An arginine projects from a helix of the target, a BON domain-containing protein from a Planctomycetales bacterium, with two leucines about a turn away. The binder facing it is a 117-residue nanobody. All structures and binding effects here are computational predictions, not measurements.

Target sequence: MTTDHGLAHTLPLAPNGWAPPMIDSALCDSTGRIKLLLSESPIAEVRRVRVEQDGDQVFLQGRVRTFYAKQMAQETARRANCGLHIVNSVNVD

Starting nanobody: QVQLQESGGGLVQAGGSLRLSCKASGITVSRVLMTWYRQAPGKERELVALIFPEGRTVTVDSVKGRFTISRDNVQNTVYLEMNNLKPEDTAVYYCNALDRSRGKEYWGQGTQVTVSS

Co-folded model of the target and the binder:
Amino acid sequence: MTTDHGLAHTLPLAPNGWAPPMIDSALCDSTGRIKLLLSESPIAEVRRVRVEQDGDQVFLQGRVRTFYAKQMAQETARRANCGLHIVNSVNVD
Amino acid sequence: QVQLQESGGGLVQAGGSLRLSCKASGITVSRVLMTWYRQAPGKERELVALIFPEGRTVTVDSVKGRFTISRDNVQNTVYLEMNNLKPEDTAVYYCNALDRSRGKEYWGQGTQVTVSS
Repeated sequence: MTTDHGLAHTLPLAPNGWAPPMIDSALCDSTGRIKLLLSESPIAEVRRVRVEQDGDQVFLQGRVRTFYAKQMAQETARRANCGLHIVNSVNVD
Repeated sequence: QVQLQESGGGLVQAGGSLRLSCKASGITVSRVLMTWYRQAPGKERELVALIFPEGRTVTVDSVKGRFTISRDNVQNTVYLEMNNLKPEDTAVYYCNALDRSRGKEYWGQGTQVTVSS
């Protein structure tokens, strides 16, 4: 039992020895999974998209040439996300 | 209620092999994103491999070619086959289930893997 929360019990946590309802959004590894999936994209521009978490938001950042690539970055992130709001800040040139 | 139970860890010599199991109940492993993580002493928890509901897998570069994630839908179990083990693979290995339809993640209690030189 480590890294319990600041205020709400749904916020932080470590996975070790987790029991219901110990897990909260701070223990979700959305950012780590999103980074991994983006890095494995068949689309080169998507592989370079950066991920930053700020509170309950995850920002996708970078530059791509097409709206398709921007959309694929968001779809990739959506598949690995739990509980965070995805903000797609990728610029299309 | 969802439960994940890891097993198959132990002490093994470098170059050896282990297969970890994550048996699930209360959730269907073929309908959620299943992930293996590990945490070595004094280090942050790190992602190792994951398997999507449709069966696509992703493995981190540091263990690619040595570790394989797989799934048995009849037994509702996810595996991590670890070959050519190295001392740096020593860690507690955790199973994780992400159920996007419920907006929840679930964790197992972990299984210790120790690789001796």

Numbering runs sequentially along each chain, without an antibody scheme. The arginine is the target's Arg33, and it shares its helix with Leu36, Leu37 and Glu40. Another target helix supplies Arg78, Arg79 and Ala80, while loops add Cys28, Asp29, Asn81 and Cys82. Mutations are always in the nanobody, and each variant is compared with the best design so far, called the reference. We begin with the starting nanobody in that role.

What happens with F52D+E105W, in CDR2 and CDR3 respectively?

Prediction: The effect is strongly negative, and no reliable pose emerges. Phe52 rests against the target's Leu37 and Arg79, while Glu105 forms a salt bridge with target Arg33. Putting charge beside a leucine and removing it beside an arginine could each be costly.

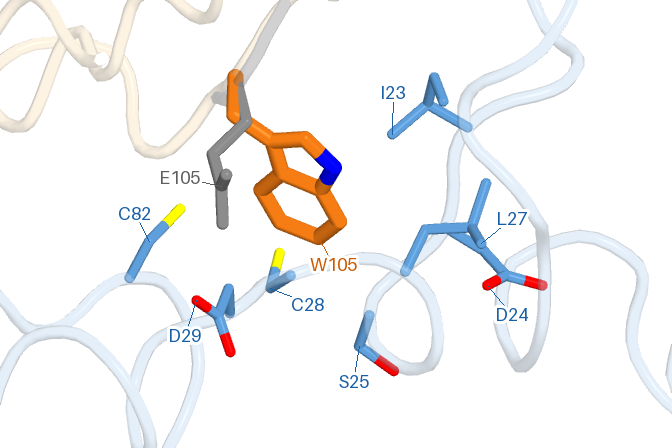
E105W laid onto the earlier pose near target Cys28 and Asp29, with the old side chain gray, the new one orange and target residues blue. In every panel, a dashed line is a polar contact in that particular model; the text goes by what most predictions agree on, which may be fewer bonds.

How does V58A, a shorter side chain in CDR2, compare?

Prediction: Binding is essentially unchanged, so the reference stays. Valine touches the target's Leu36 and Glu40, and alanine keeps only Leu36. The extra reach appears dispensable.

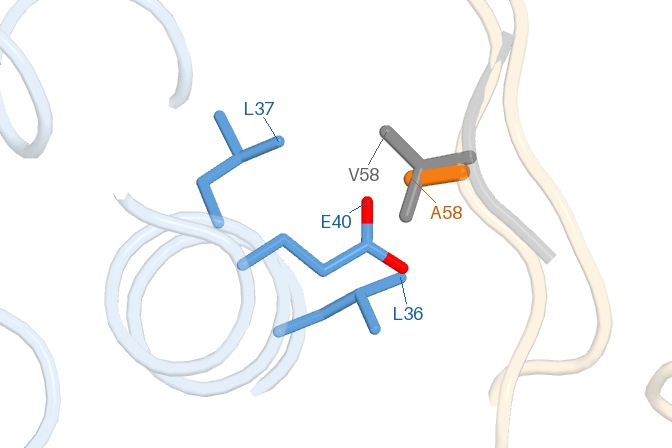
V58A beside target Leu36, Leu37 and Glu40.

What about L33K+V58F, which pairs a CDR1 lysine with a ring at position 58?

Prediction: This variant underperforms in silico and adopts a different pose. The nanobody's Leu33 only grazes the site, whereas Lys33 forms a salt bridge with target Asp54 and a hydrogen bond with target Gln57. Phe58 leaves the helix for target Val87. New contacts need not add up to a better interface.

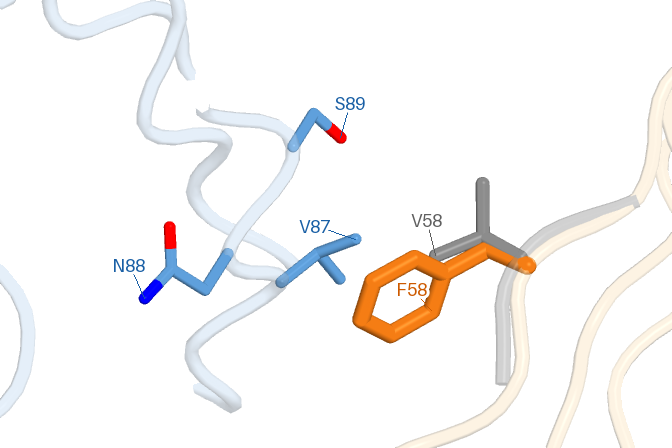
V58F near target Val87, Asn88 and Ser89, with the old binder laid onto the new pose.

How does CDR3 respond to K104N+E105L?

Prediction: The variant is predicted to bind more weakly, in a shifted pose. Position 104 has little contact before or after. Leu105 lies against the target's Leu27 and Cys28 but gives up the Arg33 salt bridge and a hydrogen bond to the Asp29 backbone, which probably explains the loss.

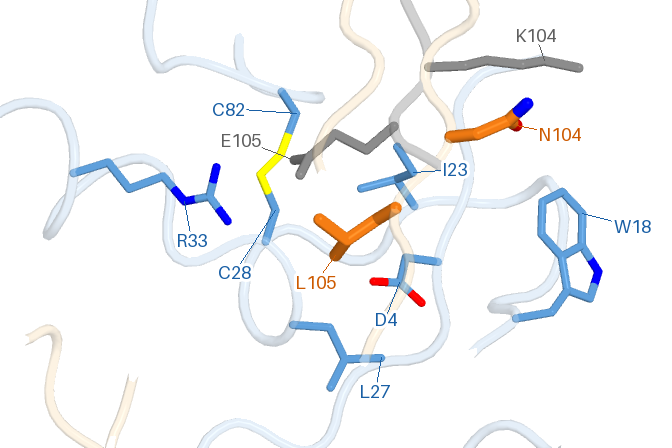
K104N+E105L among target Leu27, Cys28, Arg33 and Cys82.

Suppose CDR3 carries L98S+E105R instead?

Prediction: We get a much poorer predicted binder with no dependable pose. Serine offers little to replace Leu98's packing on target Ala80 and Cys82, and Arg105 would bring positive charge toward target Arg33. Either could be responsible.

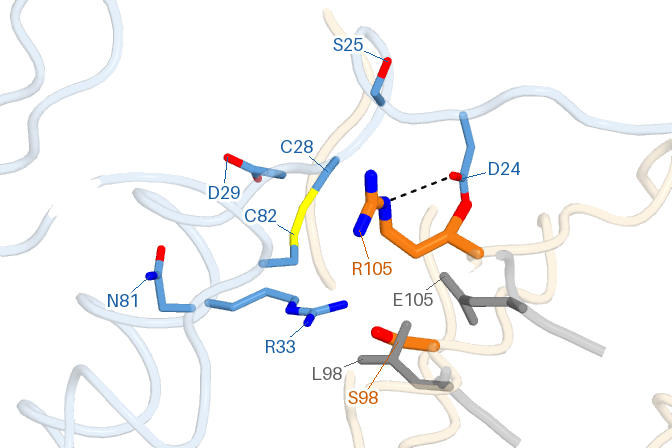
L98S+E105R near target Asp29, Arg33, Asn81 and Cys82.

What follows from two conservative CDR2 mutations, L50I+F52Y?

Prediction: The effect is strongly negative, with the binder's placement left uncertain. Leu50 and Phe52 both contact target Leu37. A shifted branch or an added hydroxyl might disturb that fit, but this pair cannot tell us which.

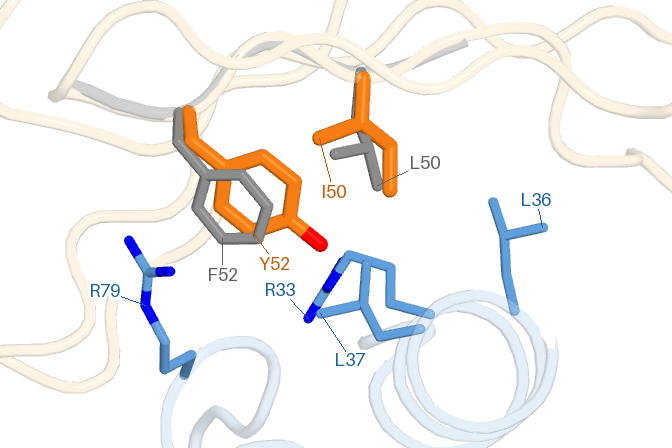
L50I+F52Y laid onto the earlier pose beside target Arg33, Leu36, Leu37 and Arg79.

Where does F52L+L98N leave us?

Prediction: It performs about as well as the reference and is not adopted. The pose shifts, with Leu52 keeping phenylalanine's partners, target Leu37 and Arg79. Asn98 trades packing on the target's Ala80 and Cys82 for contact with Arg33 and a hydrogen bond to the Ala80 backbone. Both mutations might be neutral, or they might cancel.

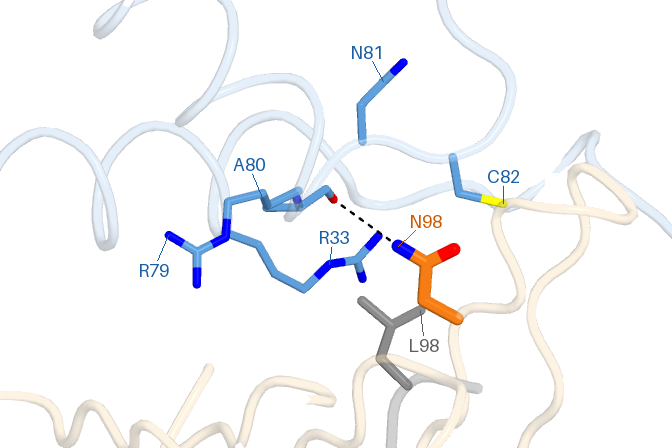
L98N near target Arg33, Ala80, Asn81 and Cys82.

What does L98F+R100E do in CDR3?

Prediction: It underperforms badly in silico and yields no trustworthy pose. Arg100 normally lies along target Arg79 and hydrogen-bonds to the backbone of target Arg78. Glutamate may complement their charge without replacing those contacts, and Phe98 may be too bulky for leucine's place.

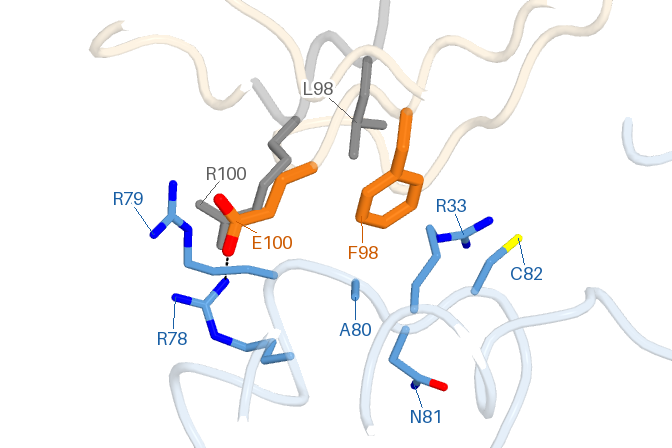
L98F+R100E beside target Arg78, Arg79, Ala80 and Cys82.

And N96Y alone, at the base of CDR3?

Prediction: Far weaker binding is expected, and the pose becomes unreliable. Asn96 only brushes target Arg33, which the nanobody's Tyr37, Leu47 and Glu105 already surround. A large ring probably has no room there, so little contact need not mean free space.

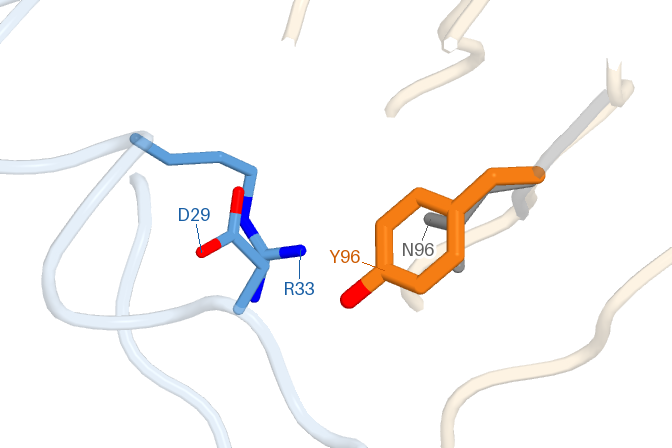
N96Y laid onto the earlier pose near target Asp29 and Arg33.

What does F52L do by itself?

Prediction: It is predicted to bind more tightly and becomes the reference. Leucine still touches target Leu37 and Arg79, but the pose shifts. The nanobody's Arg45 now meets target Trp18, its Arg56 hydrogen-bonds to the target's Glu40 backbone, and its Arg100 packs against target Arg78. The smaller side chain seems to allow better seating, and L98N apparently offset this benefit earlier.

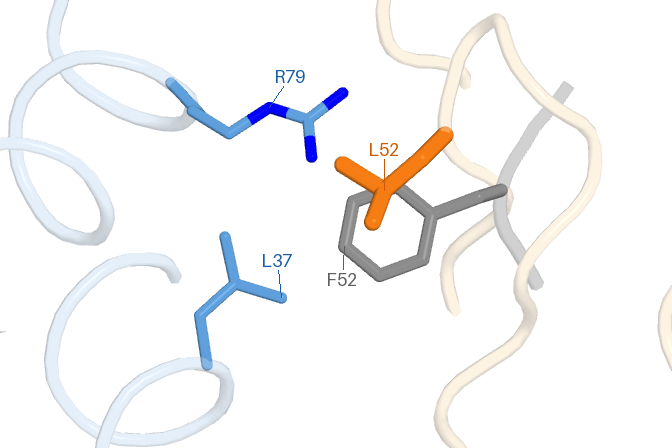
F52L with target Leu37 and Arg79.

From this reference, how does L52F+L98F fare?

Prediction: It is a far poorer predicted binder, without a credible pose. Restoring Phe52 makes this the starting sequence plus L98F. Since the start does have a defined pose, the likely problem is Phe98 crowding target Ala80 and Cys82.

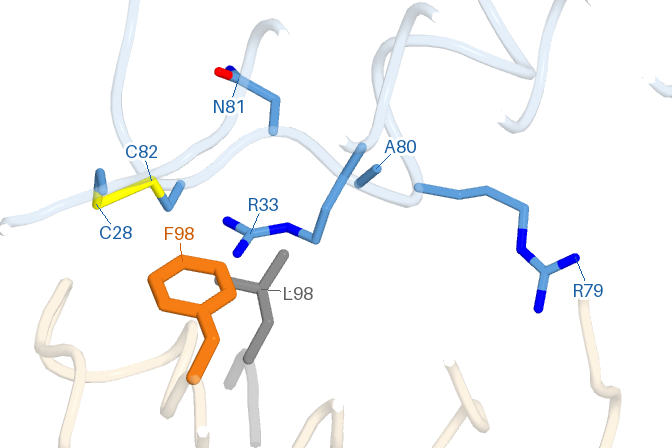
L98F near target Arg33, Ala80, Asn81 and Cys82.

What if the only mutation is E105H?

Prediction: The effect is negative. Histidine keeps contact with target Cys28 and hydrogen-bonds to its backbone, but the salt bridge to target Arg33 disappears, as does Arg100's bond to the target's Arg78 backbone. This isolated change suggests that polarity cannot stand in for negative charge here.

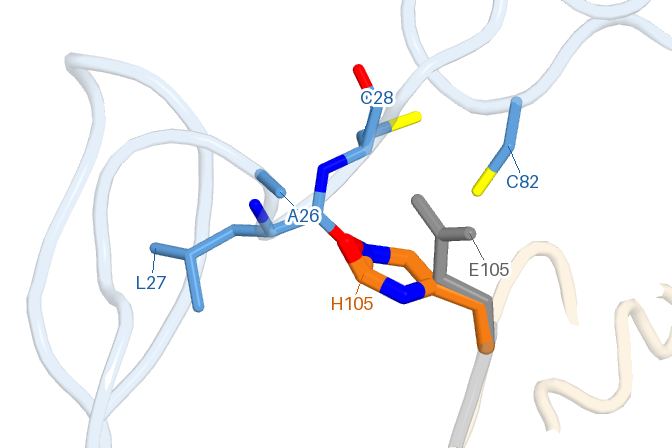
E105H near target Leu27, Cys28 and Cys82, with the old binder laid onto the new pose.

How does T57A+R100F, spanning CDR2 and CDR3, perform?

Prediction: It outperforms the reference in silico, and both mutations are carried forward. Position 57 makes no lasting target contact in either form. Phe100 gives up the contacts with target Arg78 but lies against Arg79, while the nanobody's Leu50 gains target Arg33 and its Leu98 gains target Asn81. Replacing a positive charge with a ring plausibly suits this arginine-rich patch, though T57A may contribute too.

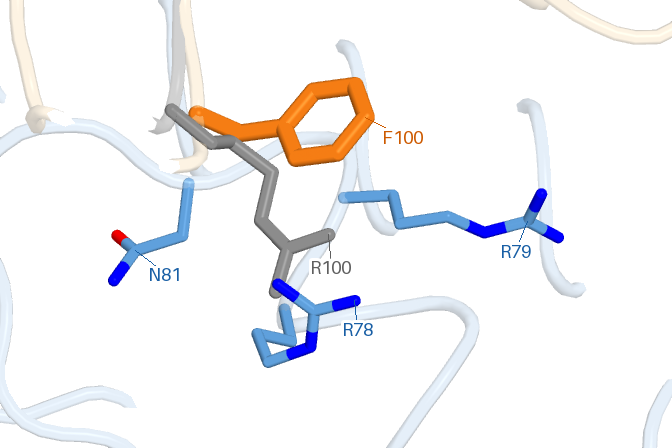
R100F beside target Arg78, Arg79 and Asn81, with the old binder laid onto the new pose.

What comes of T35Y+E105V, in CDR1 and CDR3?

Prediction: Much weaker binding is expected, with no settled pose. Thr35 sits just within reach of target Arg33, so tyrosine may crowd it, while Val105 cannot form the salt bridge to that same arginine.

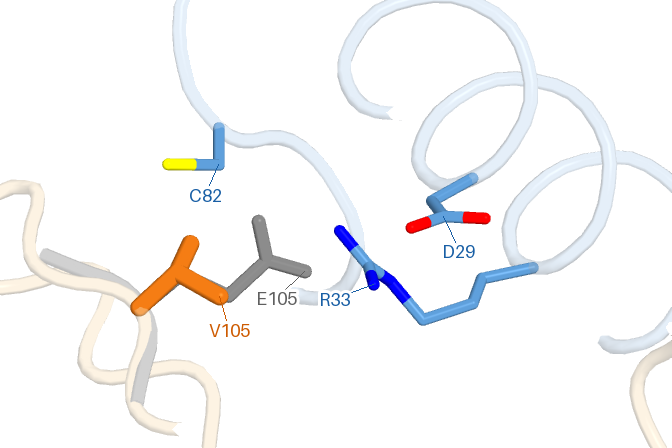
E105V laid onto the earlier pose near target Asp29, Arg33 and Cys82.

How about two aromatic residues in CDR2, L50Y+L52W?

Prediction: The effect is strongly negative, and no convincing pose is found. Between them, the two leucines cover the target's Arg33, Leu36 and Leu37. Larger rings probably overfill the space against this helix.

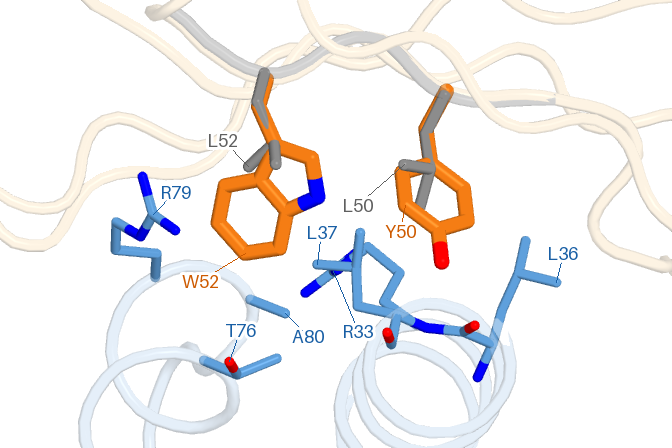
L50Y+L52W laid onto the earlier pose near target Arg33, Leu36, Leu37 and Arg79.

What does the small, polar V58S bring?

Prediction: There is no appreciable change, and valine is retained. Serine still touches target Leu36 and replaces packing on target Glu40 with a hydrogen bond. As with alanine, a small side chain seems sufficient.

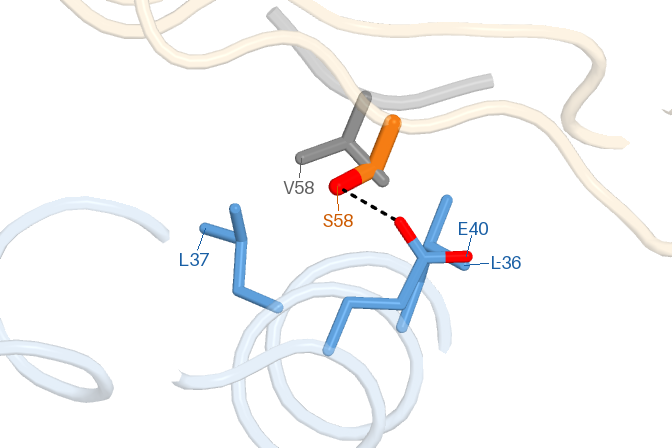
V58S with target Leu36, Leu37 and Glu40.

How does L50I+T59L behave in CDR2?

Prediction: This is a better predicted binder and takes over as the reference. Ile50 keeps leucine's partners, the target's Arg33, Leu36 and Leu37, and position 59 still only skims Leu36. Nearby, the nanobody's Tyr37 gains a hydrogen bond to target Asp29, and its Val58 reaches target Leu37. The contacts do not reveal which mutation helps. Isoleucine is acceptable in this setting, which casts suspicion on Tyr52 in the earlier L50I+F52Y pair.

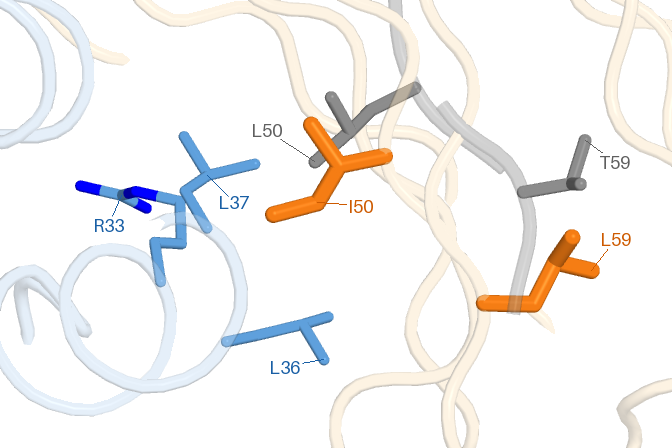
L50I+T59L beside target Arg33, Leu36 and Leu37.

What is the result of I50F+L98G, one side chain larger and the other removed?

Prediction: The variant falls far short in silico, and its pose shifts. Phe50 keeps the target's Arg33 and Leu36 but exchanges Leu37 for Ala80. Gly98 loses leucine's packing on target Ala80, Asn81 and Cys82, barely reaching the last. The ring apparently cannot make up for the missing leucine and may itself displace the binder.

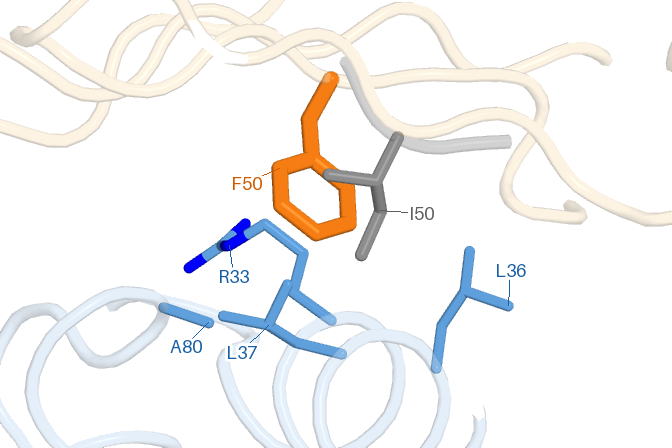
I50F among target Arg33, Leu36, Leu37 and Ala80.

The best design overall is therefore the standing reference, L50I+F52L+T57A+T59L+R100F. It is predicted to bind far more tightly than the start, with a confidently modelled interface.

Final nanobody: QVQLQESGGGLVQAGGSLRLSCKASGITVSRVLMTWYRQAPGKERELVAIILPEGRAVLVDSVKGRFTISRDNVQNTVYLEMNNLKPEDTAVYYCNALDFSRGKEYWGQGTQVTVSS

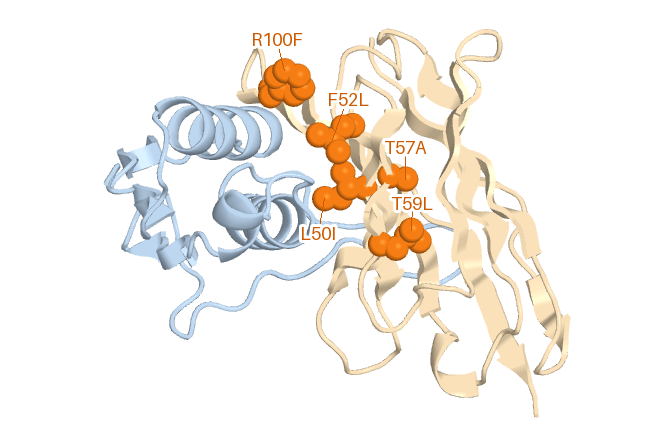
The whole final complex, with the target pale blue, the nanobody pale orange and side chains that differ from the start as orange spheres.

So what does this target want? The predictions favor a negative charge at nanobody position 105 to pair with target Arg33, alongside the hydrogen bonds from framework Tyr37 to the target's Asp29 and Arg33. They favor medium-sized aliphatic side chains at 50 and 52 against the helix bearing Leu36 and Leu37, and leucine at 98 against the target's Ala80, Asn81 and Cys82. Phenylalanine at 100 appears to suit target Arg79, though it was tested only together with T57A. The nanobody's Glu54 and Lys64, never varied, form salt bridges with target Arg79 and Glu40 respectively, while position 58 accepts valine, alanine or serine.

The predictions argue against giving up the charge at 105, shrinking Leu98, or placing rings at 50, 52, 96 or 98, and possibly 35. Several of these warnings rest on paired mutations, but together they favor a compact fit around the target's Arg33 and its neighboring leucines.